Student: Which surface of the target does this antibody Fv cover? The target is spermidine N(1)-acetyltransferase from Piscirickettsia: MAVHAKRVYFRAIEETDIDYLYLWSNDDEINEMLCGWHFPGSKGFIRDWVANQDKDQNNRRFIICNSDDNKPIGTISLVHIDWKNRNAYLGIMIGNKEYQGKGYGEESIKLITDYSFLELDLVRLDTDIIEYNYKSIGLFEKLGWIKEGCKNNFFYRKGKRWHRLSYGIEK

The starting design is: VH: QVQLVQSGAEVKKPGASVKVSCKASGYTSIVNYVNWVRQAPGQGLEWMGLINVYNGTPNYAQKLQGRVTMTTDTSTSTAYMELRSLRSDDTAVYYCARFSRLSADYYWGQGTLVTVSS VL: DIQMTQSPSSLSASVGDRVTITCKASQNIFRALGWYQQKPGKAPKRLIYSAQFLDSGVPSRFSGSGSGTEFTLTISNLQPEDFATYYCQQQWGYRFTFGQGTKLEIK

Predicted structure:
């Protein structure tokens, strides 16, 4: 099933995406801005990860594609979906640098939010952002996400510790 | 596009209550928070509180806690703000405002003038 | 509630001038601050979100800066249409308080 907006759509992650995922997961500029694990990933690890995407009902991960040329531009995910409490954690990464800073992240967050609230009947999404990722902070605040918390000095990067900022949006 | 239509102007005496309505029309895909903001003549904007129209949970400005009640009727897409024990310094234009996920911007109602005079 | 102290309360300037408006928060709000413009008889319009980012359609002569407790709105090359009242609004949590406003008058 594909989820569509004006310039982007989401699709399942396929084996043909392994090369993109490998490049993106090992790109230092991208990884500096993500909250996740900051270690190089092997192609074998990425391949295994892709092979297991259909086996987990509590995580829904997608490739973001440009609607005009079908080019993969990043990933967007609902993870730790709690079907009882009806919430999930949102992750997004625009990996294709040609498409960064051009509003594709904004469209993708709008699309996944509507999908979550209208199709999955979730009532709340959460995300966390490292404090120096000003673009991501600005994007979520622009889109009406509420800053709800701060975990002090949570991350260690570039010889310094950084805060972890928590954002939420309710249906 | 979302339109917010508020109830008409009201004239009240000190000690009375006022209930202002704010009806969303024209579309959906808006965030479930309705903010209420007032502006006294010649004064700045004062945030009064907000309500989550999906679950009815309000958050009131400390200054107004105990005098304000915000409610919602989802069947009519209408939010309400009631201010009790009115004083002359409650004379203001009262606005509702809602954030649209679609436009990533706030939509404001036209404002409701409430005049409190003896 | 987080108190927002805005200064100056009013100022006068000429077309082409550069003006600066400041806003102080009573506690750390990181970058959760918006700047709004309001013209007489109109609803406020958002200019800046997250302290520094221009909203769509806002001229580049507007700029915002600051974090923590101190924030600044700068308008360069002032134009006649910039004649308005400006408000900061903190956006931390579910309690969105405003500064007192700054009325910008053109000489």
């Amino acid at each position: 099933m594909a989820v569509h907006a004006k310039r982007v759509y989401f699709r399942a992650i396929e084996e043909t995406d392994i090369d993109y995922l490998y490049l993106w997961s090992n790109d230092d500029e991208i990884n500096e801005m993500l909250c996740g694990w900051h270690f190089p990933g092997s192609k074998g690890f990425i391949r295994d990860w892709v092979a297991n995407q259909d086996k987990d009902q509590n995580n829904r991960r997608f490739i973001i594609c440009n609607s005009d040329d079908n080019k993969p531009i990043g990933t967007i995910s609902l993870v730790h979906i709690d079907w009882k409490n009806r919430n999930a954690y949102l992750g997004i990464m625009i990996g294709n640098k040609e498409y960064q800073g051009k509003g594709y992240g904004e469209e993708s967050i709008k699309l996944i939010t509507d999908y979550s609230f209208l199709e999955l009947d979730l009532v709340r999404l959460d995300t966390d952002i490292i404090e120096y990722n000003y673009k991501s902070i600005g994007l979520f605040e622009k889109l009406g996400w509420i800053k709800e918390g701060c975990k002090n000095n949570f991350f260690y990067r570039k010889g310094k510790r950084w805060h972890r900022l928590s954002y939420g949006i309710e249906k | 596009q979302v339109q917010l239509v508020q109830s008409g102007a009201e004239v009240k005496k000190p000690g009375a209550s006022v209930k202002v309505s704010c009806k969303a029309s024209g579309y959906t895909s808006i965030v479930n928070y309705v903010n209420w903001v007032r502006q006294a003549p010649g004064q700045g904007l004062e945030w009064m509180g907000l309500i989550n129209v999906y679950n009815g949970t309000p958050n009131y400005a400390q200054k107004l806690q105990g005098r304000v009640t915000m409610t919602t009727d989802t069947s009519t897409s209408t939010a309400y703000m009631e201010l009790r024990s009115l004083r002359s310094d409650d004379t203001a234009v009262y606005y509702c405002a809602r954030f649209s996920r679609l436009s990533a911007d706030y939509y404001w109602g036209q404002g409701t003038l409430v005049t409190v005079s003896s | 509630d987080i108190q927002m102290t805005q200064s100056p309360s009013s100022l006068s300037a000429s077309v082409g001038d550069r003006v600066t408006i400041t806003c102080k928060a009573s506690q750390n709000i990181f970058r959760a601050l918006g700047w709004y413009q309001q013209k007489p008889g109109k609803a406020p319009k958002r200019l800046i979100y997250s302290a520094q980012f221009l909203d769509s359609g806002v001229p580049s002569r507007f700029s915002g800066s600051g974090s923590g407790t101190e924030f600044t709105l700068t308008i360069s090359n002032l134009q006649p249409e910039d004649f308005a009242t400006y408000y900061c609004q903190q956006q931390w949590g579910y309690r969105f308080t405003f500064g007192q406003g700054t009325k910008l008058e053109i000489k």

Tutor: It covers parts of two helices, around target Lys110 to Phe117 and Tyr134 to Leu143, and the strands from Ile146 toward the terminal Lys171. Numbering runs sequentially along each chain, with no antibody scheme. All structures and outcomes here are computed, predicted from how a model rates the interface rather than measured.

Student: What happens with heavy Phe99Leu, heavy Leu102Gln and light Tyr94Phe together?

Tutor: The predicted effect is strongly negative. Originally, heavy Phe99 rests on target Leu143 and Gly144, the heavy Leu102 backbone hydrogen-bonds to target Lys110, and light Tyr94 hydrogen-bonds to target Glu148. Phenylalanine lacks the hydroxyl for that last bond, but the model cannot place this variant reliably, so the cause is uncertain.

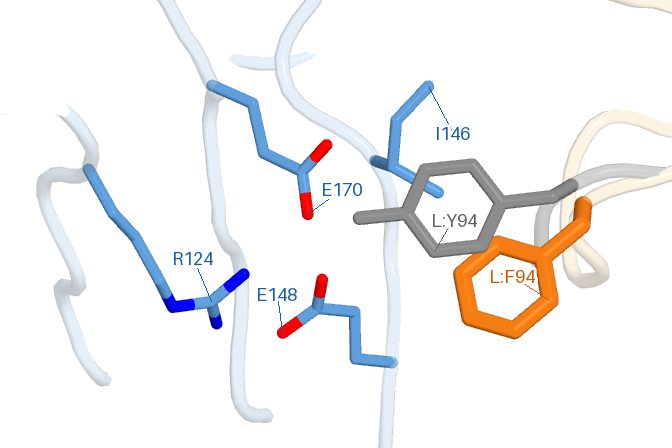
Light Tyr94Phe is overlaid on the earlier pose near target Arg124, Ile146, Glu148 and Glu170, with the old side chain gray, the new one orange and target residues blue. The close-ups each come from a single predicted structure, whose polar contacts are dashed; a bond that most other predictions lack is treated as absent in the text.

Student: How about light Phe30Ile with light Tyr94Ile?

Tutor: This has a large negative predicted effect and no dependable pose. Light Phe30, in CDR-L1, spreads across target Lys147, Cys150, His163 and Leu165. A smaller, branched isoleucine may cover that patch poorly, and at light 94 it cannot hydrogen-bond to target Glu148 through its side chain.

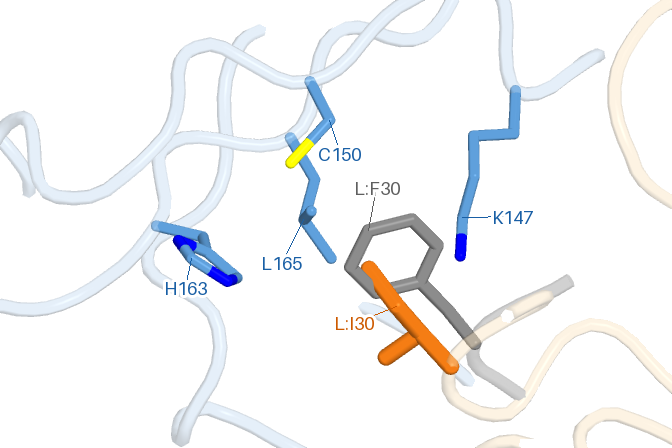
Light Phe30Ile is shown with target Lys147, Cys150, His163 and Leu165.

Student: And heavy Asn32Arg with heavy Ser103Tyr?

Tutor: The predicted effect is sharply negative. Heavy Asn32 hydrogen-bonds to the backbone of target Lys171, while heavy Ser103 only grazes target Lys110. Both replacements are bulkier, so crowding is possible, though there is no trustworthy pose to show it.

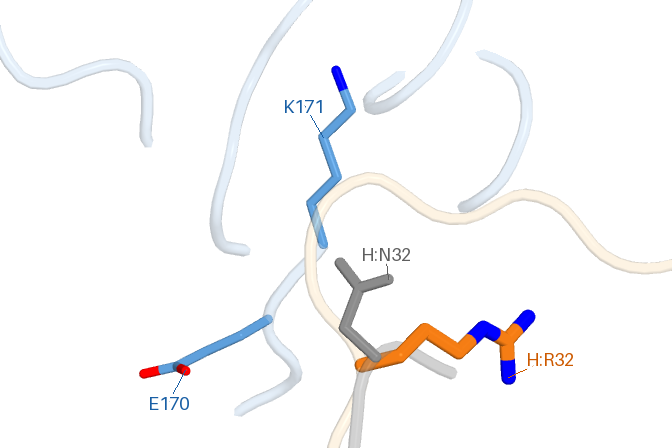
Heavy Asn32Arg is overlaid on the earlier pose beside target Glu170 and Lys171.

Student: What do heavy Asn32Gln and heavy Tyr33Trp do?

Tutor: Their predicted effect is about neutral. Heavy Gln32 still touches target Lys171 but loses the backbone hydrogen bond. Heavy Trp33 gives up tyrosine's bond to target Glu170 and lies against Gly144, Ile146 and Ile169. Added nonpolar contact may offset the lost bonds. The starting design remains the current lead.

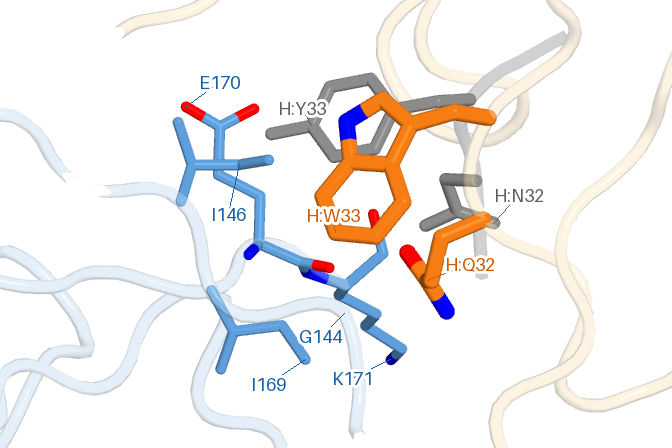
Heavy Asn32Gln and Tyr33Trp are shown with target Gly144, Ile146, Ile169, Glu170 and Lys171.

Student: What about heavy Arg101Ala with light Phe30Leu?

Tutor: The predicted effect is heavily negative, and the binder's placement becomes uncertain. Heavy Arg101, in CDR-H3, forms a salt bridge with target Asp114 and leans on Phe117 and Ile169. Alanine has neither its charge nor its reach. Light 30 also loses its ring, so either mutation could be responsible.

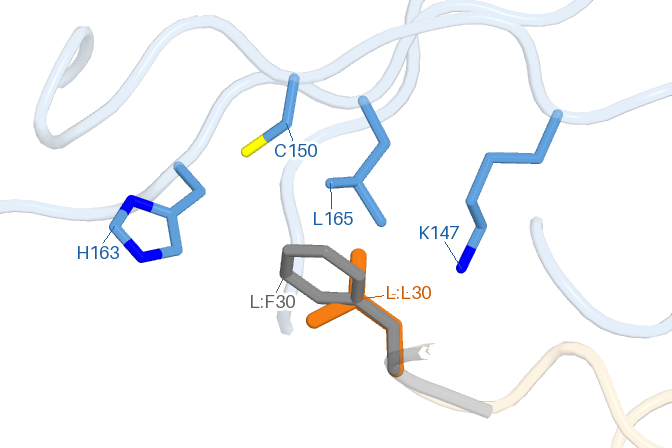
Light Phe30Leu is overlaid on the earlier pose among target Lys147, Cys150, His163 and Leu165.

Student: How does heavy Asn32Gly with heavy Arg101Asn fare?

Tutor: Here the predicted effect is strongly negative, without a credible pose. Glycine leaves no side chain to meet target Lys171, and a short, polar asparagine seems a poor match for target Phe117 and Ile169.

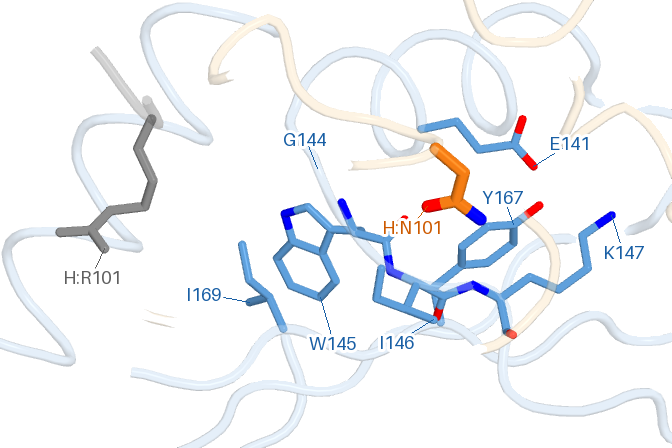
Heavy Arg101Asn is overlaid on the earlier pose, with target Glu141, Gly144, Trp145, Ile146, Lys147, Tyr167 and Ile169 drawn.

Student: And heavy Tyr54Trp with light Gly93Leu?

Tutor: The pair has a large negative predicted effect. Heavy Tyr54, in CDR-H2, hydrogen-bonds to target Arg86 and touches Val123 and Lys171. Light Gly93 makes a backbone-to-backbone hydrogen bond with target Lys147. Larger hydrophobic groups might disturb either site, but the model settles on no pose that would tell us.

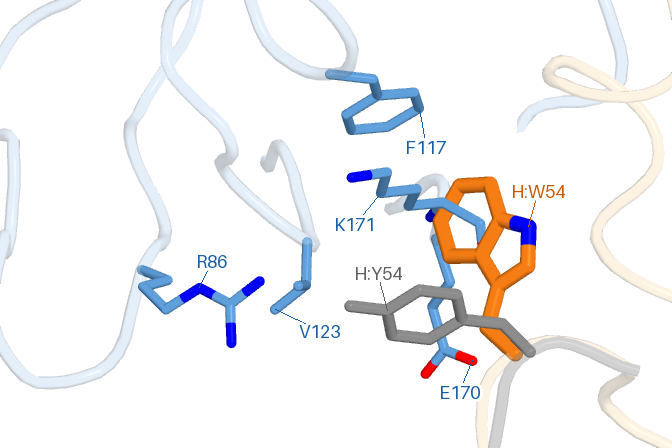
Heavy Tyr54Trp is overlaid on the earlier pose near target Arg86, Phe117, Val123, Glu170 and Lys171.

Student: What comes of heavy Ala104Phe with light Ser50Gly?

Tutor: The predicted effect is very negative, with no reliable placement. Heavy Ala104 sits just at the edge of target Glu106, Lys110, Lys142 and Leu143, where a ring may not fit. Glycine at light 50 also removes the hydroxyl that can bond to target Glu141.

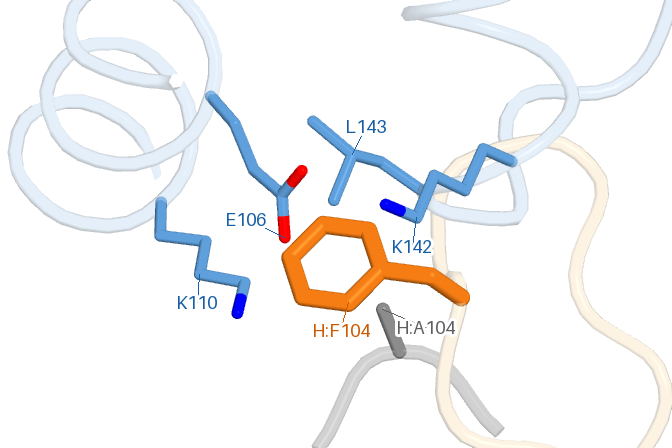
Heavy Ala104Phe is overlaid on the earlier pose beside target Glu106, Lys110, Lys142 and Leu143.

Student: What about heavy Tyr54Asn with light Arg31Tyr?

Tutor: The predicted effect is positive. Heavy Asn54 trades the tyrosine's contacts, including target Arg86, for a hydrogen bond to the backbone of target Lys171. Light Tyr31 keeps arginine's contact with target Tyr134 and adds Ile137, plausibly because a ring suits that hydrophobic helix face. Light Gln52 now meets target Tyr134 too. Neither mutation can be credited alone, and both carry forward in the current lead.

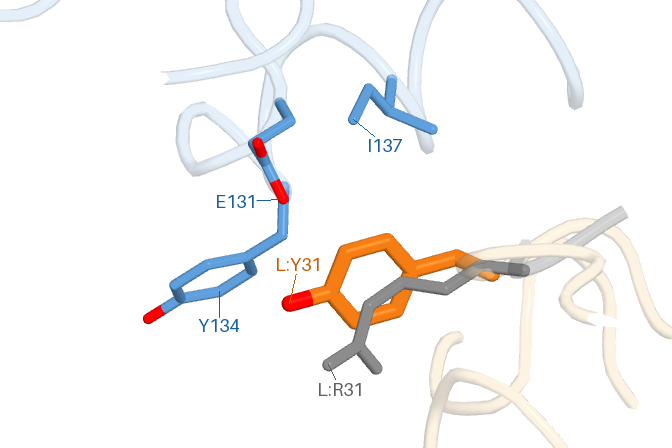
Light Arg31Tyr is shown with target Glu131, Tyr134 and Ile137.

Student: On that background, what do heavy Phe99Leu and light Tyr94Phe do?

Tutor: Their predicted effect is strongly negative, and no dependable pose emerges. Heavy Leu102 is untouched this time, so this pair suffices for the drop. The cause could be reduced coverage of target Leu143 and Gly144, the missing bond to target Glu148, or both.

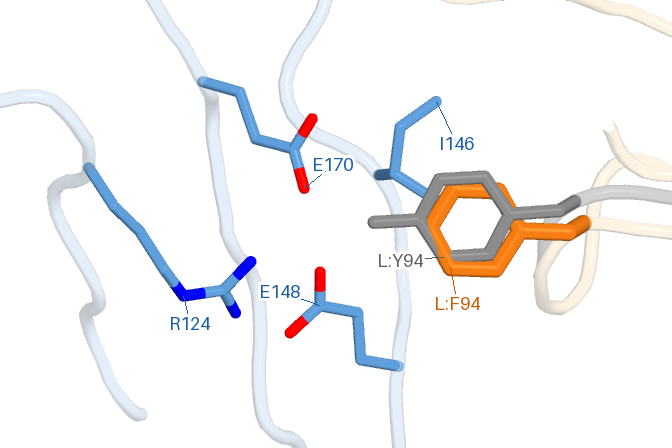
Light Tyr94Phe is shown with target Arg124, Ile146, Glu148 and Glu170.

Student: And heavy Asn52Leu with heavy Ala104Leu?

Tutor: The predicted effect is negative. Heavy Leu104 gains packing against target Glu106, Lys142 and Leu143, but heavy Leu52 cannot keep asparagine's hydrogen bond to target Glu170. Heavy Tyr33 loses its bond to that glutamate as well, although heavy Asn55 forms one. Disrupting the carboxylate's polar partners may cost more than the packing returns.

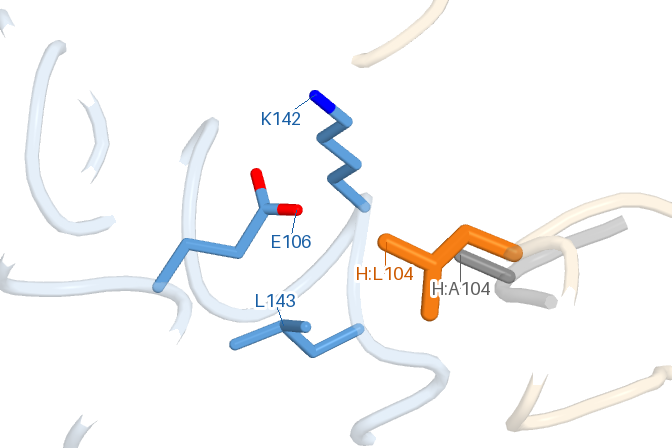
Heavy Ala104Leu is shown with target Glu106, Lys142 and Leu143.

Student: How about heavy Arg101Lys, heavy Leu102Phe and light Tyr94Phe?

Tutor: Together they have a large negative predicted effect, leaving the pose unresolved. In the current lead, heavy Arg101 rests on target Phe117 without its earlier salt bridge, and heavy Leu102 only brushes target Lys110. Those contacts explain little. The recurring loss of the light Tyr94 hydroxyl is a suspect, though it is never made alone.

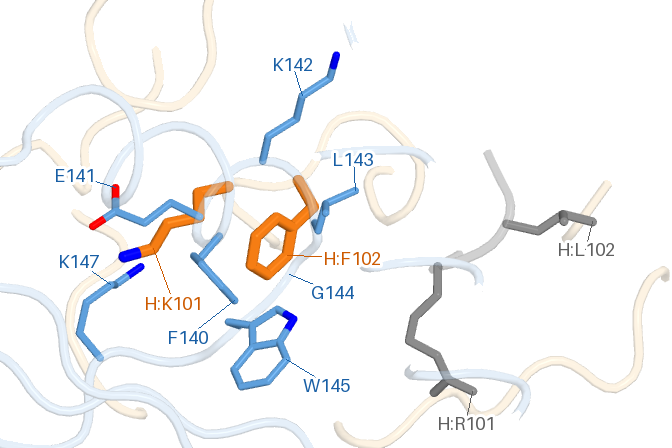
Heavy Arg101Lys and Leu102Phe are overlaid on the earlier pose, with target Phe140 through Trp145 and Lys147 drawn.

Student: What happens with heavy Arg101Met and light Trp92Asp?

Tutor: This design has a positive predicted effect. Heavy Met101 exchanges target Phe117 for Lys110, Thr113, Leu143 and Ile169, while heavy Ile30 picks up Phe117. A flexible, uncharged chain seems to suit that largely nonpolar surface. Light Trp92 lay across target Lys147, Gly149 and Cys150; aspartate covers less but forms a salt bridge with the lysine. Either mutation may drive the gain, and both join the current lead.

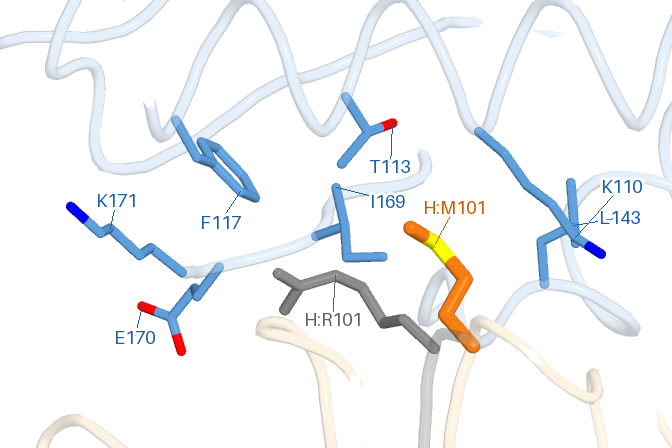
Heavy Arg101Met is shown with target Lys110, Thr113, Phe117, Leu143, Ile169, Glu170 and Lys171.

Student: And heavy Leu102Pro, light Gly93Asn and light Tyr94Arg?

Tutor: The predicted effect is essentially nil, so the current lead stands. Heavy 102 and light 93 keep their backbone hydrogen bonds to target Lys110 and Lys147, respectively. Light Arg94 still touches target Ile146 and replaces tyrosine's hydrogen bond to Glu148 with a salt bridge, but it approaches the like-charged Arg124. Light Asp92 also loses packing against target Lys147. Since the designs with phenylalanine or isoleucine at light 94 fall so far, a polar partner for target Glu148 may be what matters.

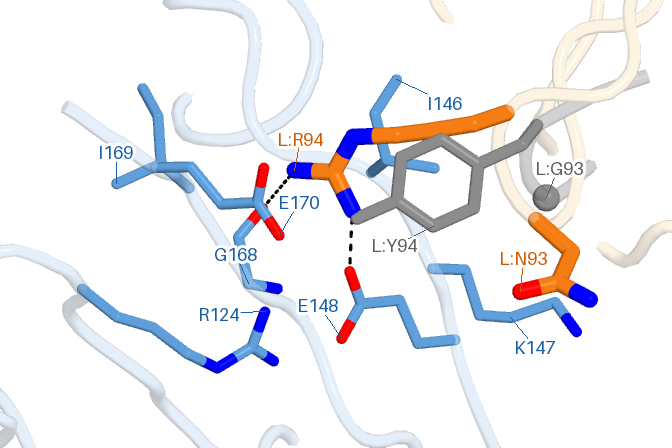
Light Tyr94Arg and Gly93Asn are shown with target Arg124, Ile146, Lys147, Glu148, Gly168, Ile169 and Glu170.

Student: What about Ala32Ser, Gln52Leu and Gly93Asn, all in the light chain?

Tutor: The predicted effect is positive, and all three enter the current lead. Light Ser32 hydrogen-bonds to target Glu141, which alanine hardly reached. Light Leu52 keeps glutamine's contact with target Tyr134, now with a nonpolar side chain. Light Asn93 retains the backbone bond to target Lys147 and adds contact with Glu148. Elsewhere, heavy Ile30 gains target Thr113, while light Ser50 and Asp92 lose some packing but keep their polar bonds. The new hydrogen bond is a plausible contributor, though it is not isolated.

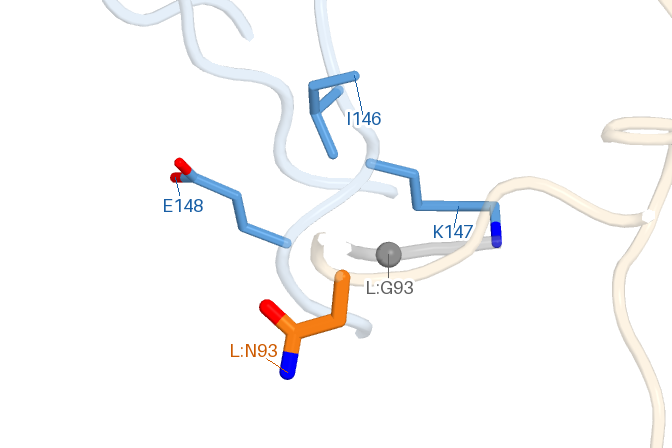
Light Gly93Asn is shown with target Ile146, Lys147 and Glu148.

Student: Which design is best overall?

Tutor: The one just described, which is predicted to bind far better than the start and has a confidently modelled interface. It carries heavy Tyr54Asn and Arg101Met, plus light Arg31Tyr, Ala32Ser, Gln52Leu, Trp92Asp and Gly93Asn. Its sequence is: VH: QVQLVQSGAEVKKPGASVKVSCKASGYTSIVNYVNWVRQAPGQGLEWMGLINVNNGTPNYAQKLQGRVTMTTDTSTSTAYMELRSLRSDDTAVYYCARFSMLSADYYWGQGTLVTVSS VL: DIQMTQSPSSLSASVGDRVTITCKASQNIFYSLGWYQQKPGKAPKRLIYSALFLDSGVPSRFSGSGSGTEFTLTISNLQPEDFATYYCQQQDNYRFTFGQGTKLEIK

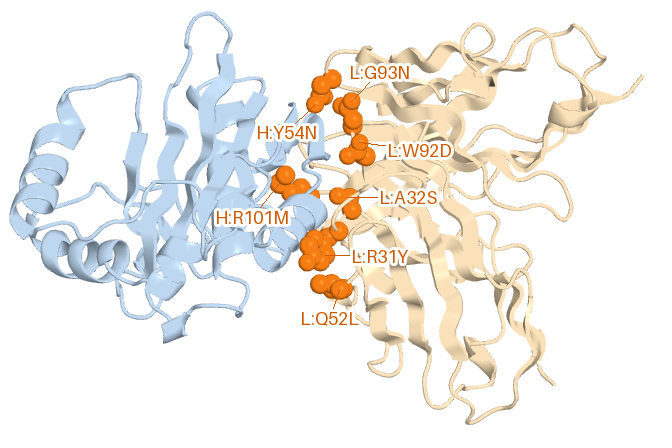
The whole final complex shows the target in pale blue, the binder in pale orange and the side chains that differ from the start as orange spheres.

Student: So what does this target want from a binder?

Tutor: The predictions favor nonpolar cover on the helices: heavy Phe99 and Met101 around target Leu143, heavy Ile30 on target Phe117, and light Tyr31, Leu52 and Phe53 around target Tyr134. Light Phe30 supplies a ring for the patch at target His163 and Leu165.

They also favor polar partners for the charged residues: light Ser32 and Ser50 for target Glu141, light Asp92 for target Lys147, tyrosine or arginine at light 94 for target Glu148, and heavy Tyr33 and Asn52 for target Glu170. The target's backbone offers further hydrogen bonds, at Lys147 to light 93 and at Lys171 to heavy Asn54.

Because the mutations come in groups, the cautions are inferences. The predictions argue against purely nonpolar side chains at light 94 or heavy 52, losing the ring at light 30 or heavy 99, short side chains at heavy 101, and added bulk at heavy 103 or 104.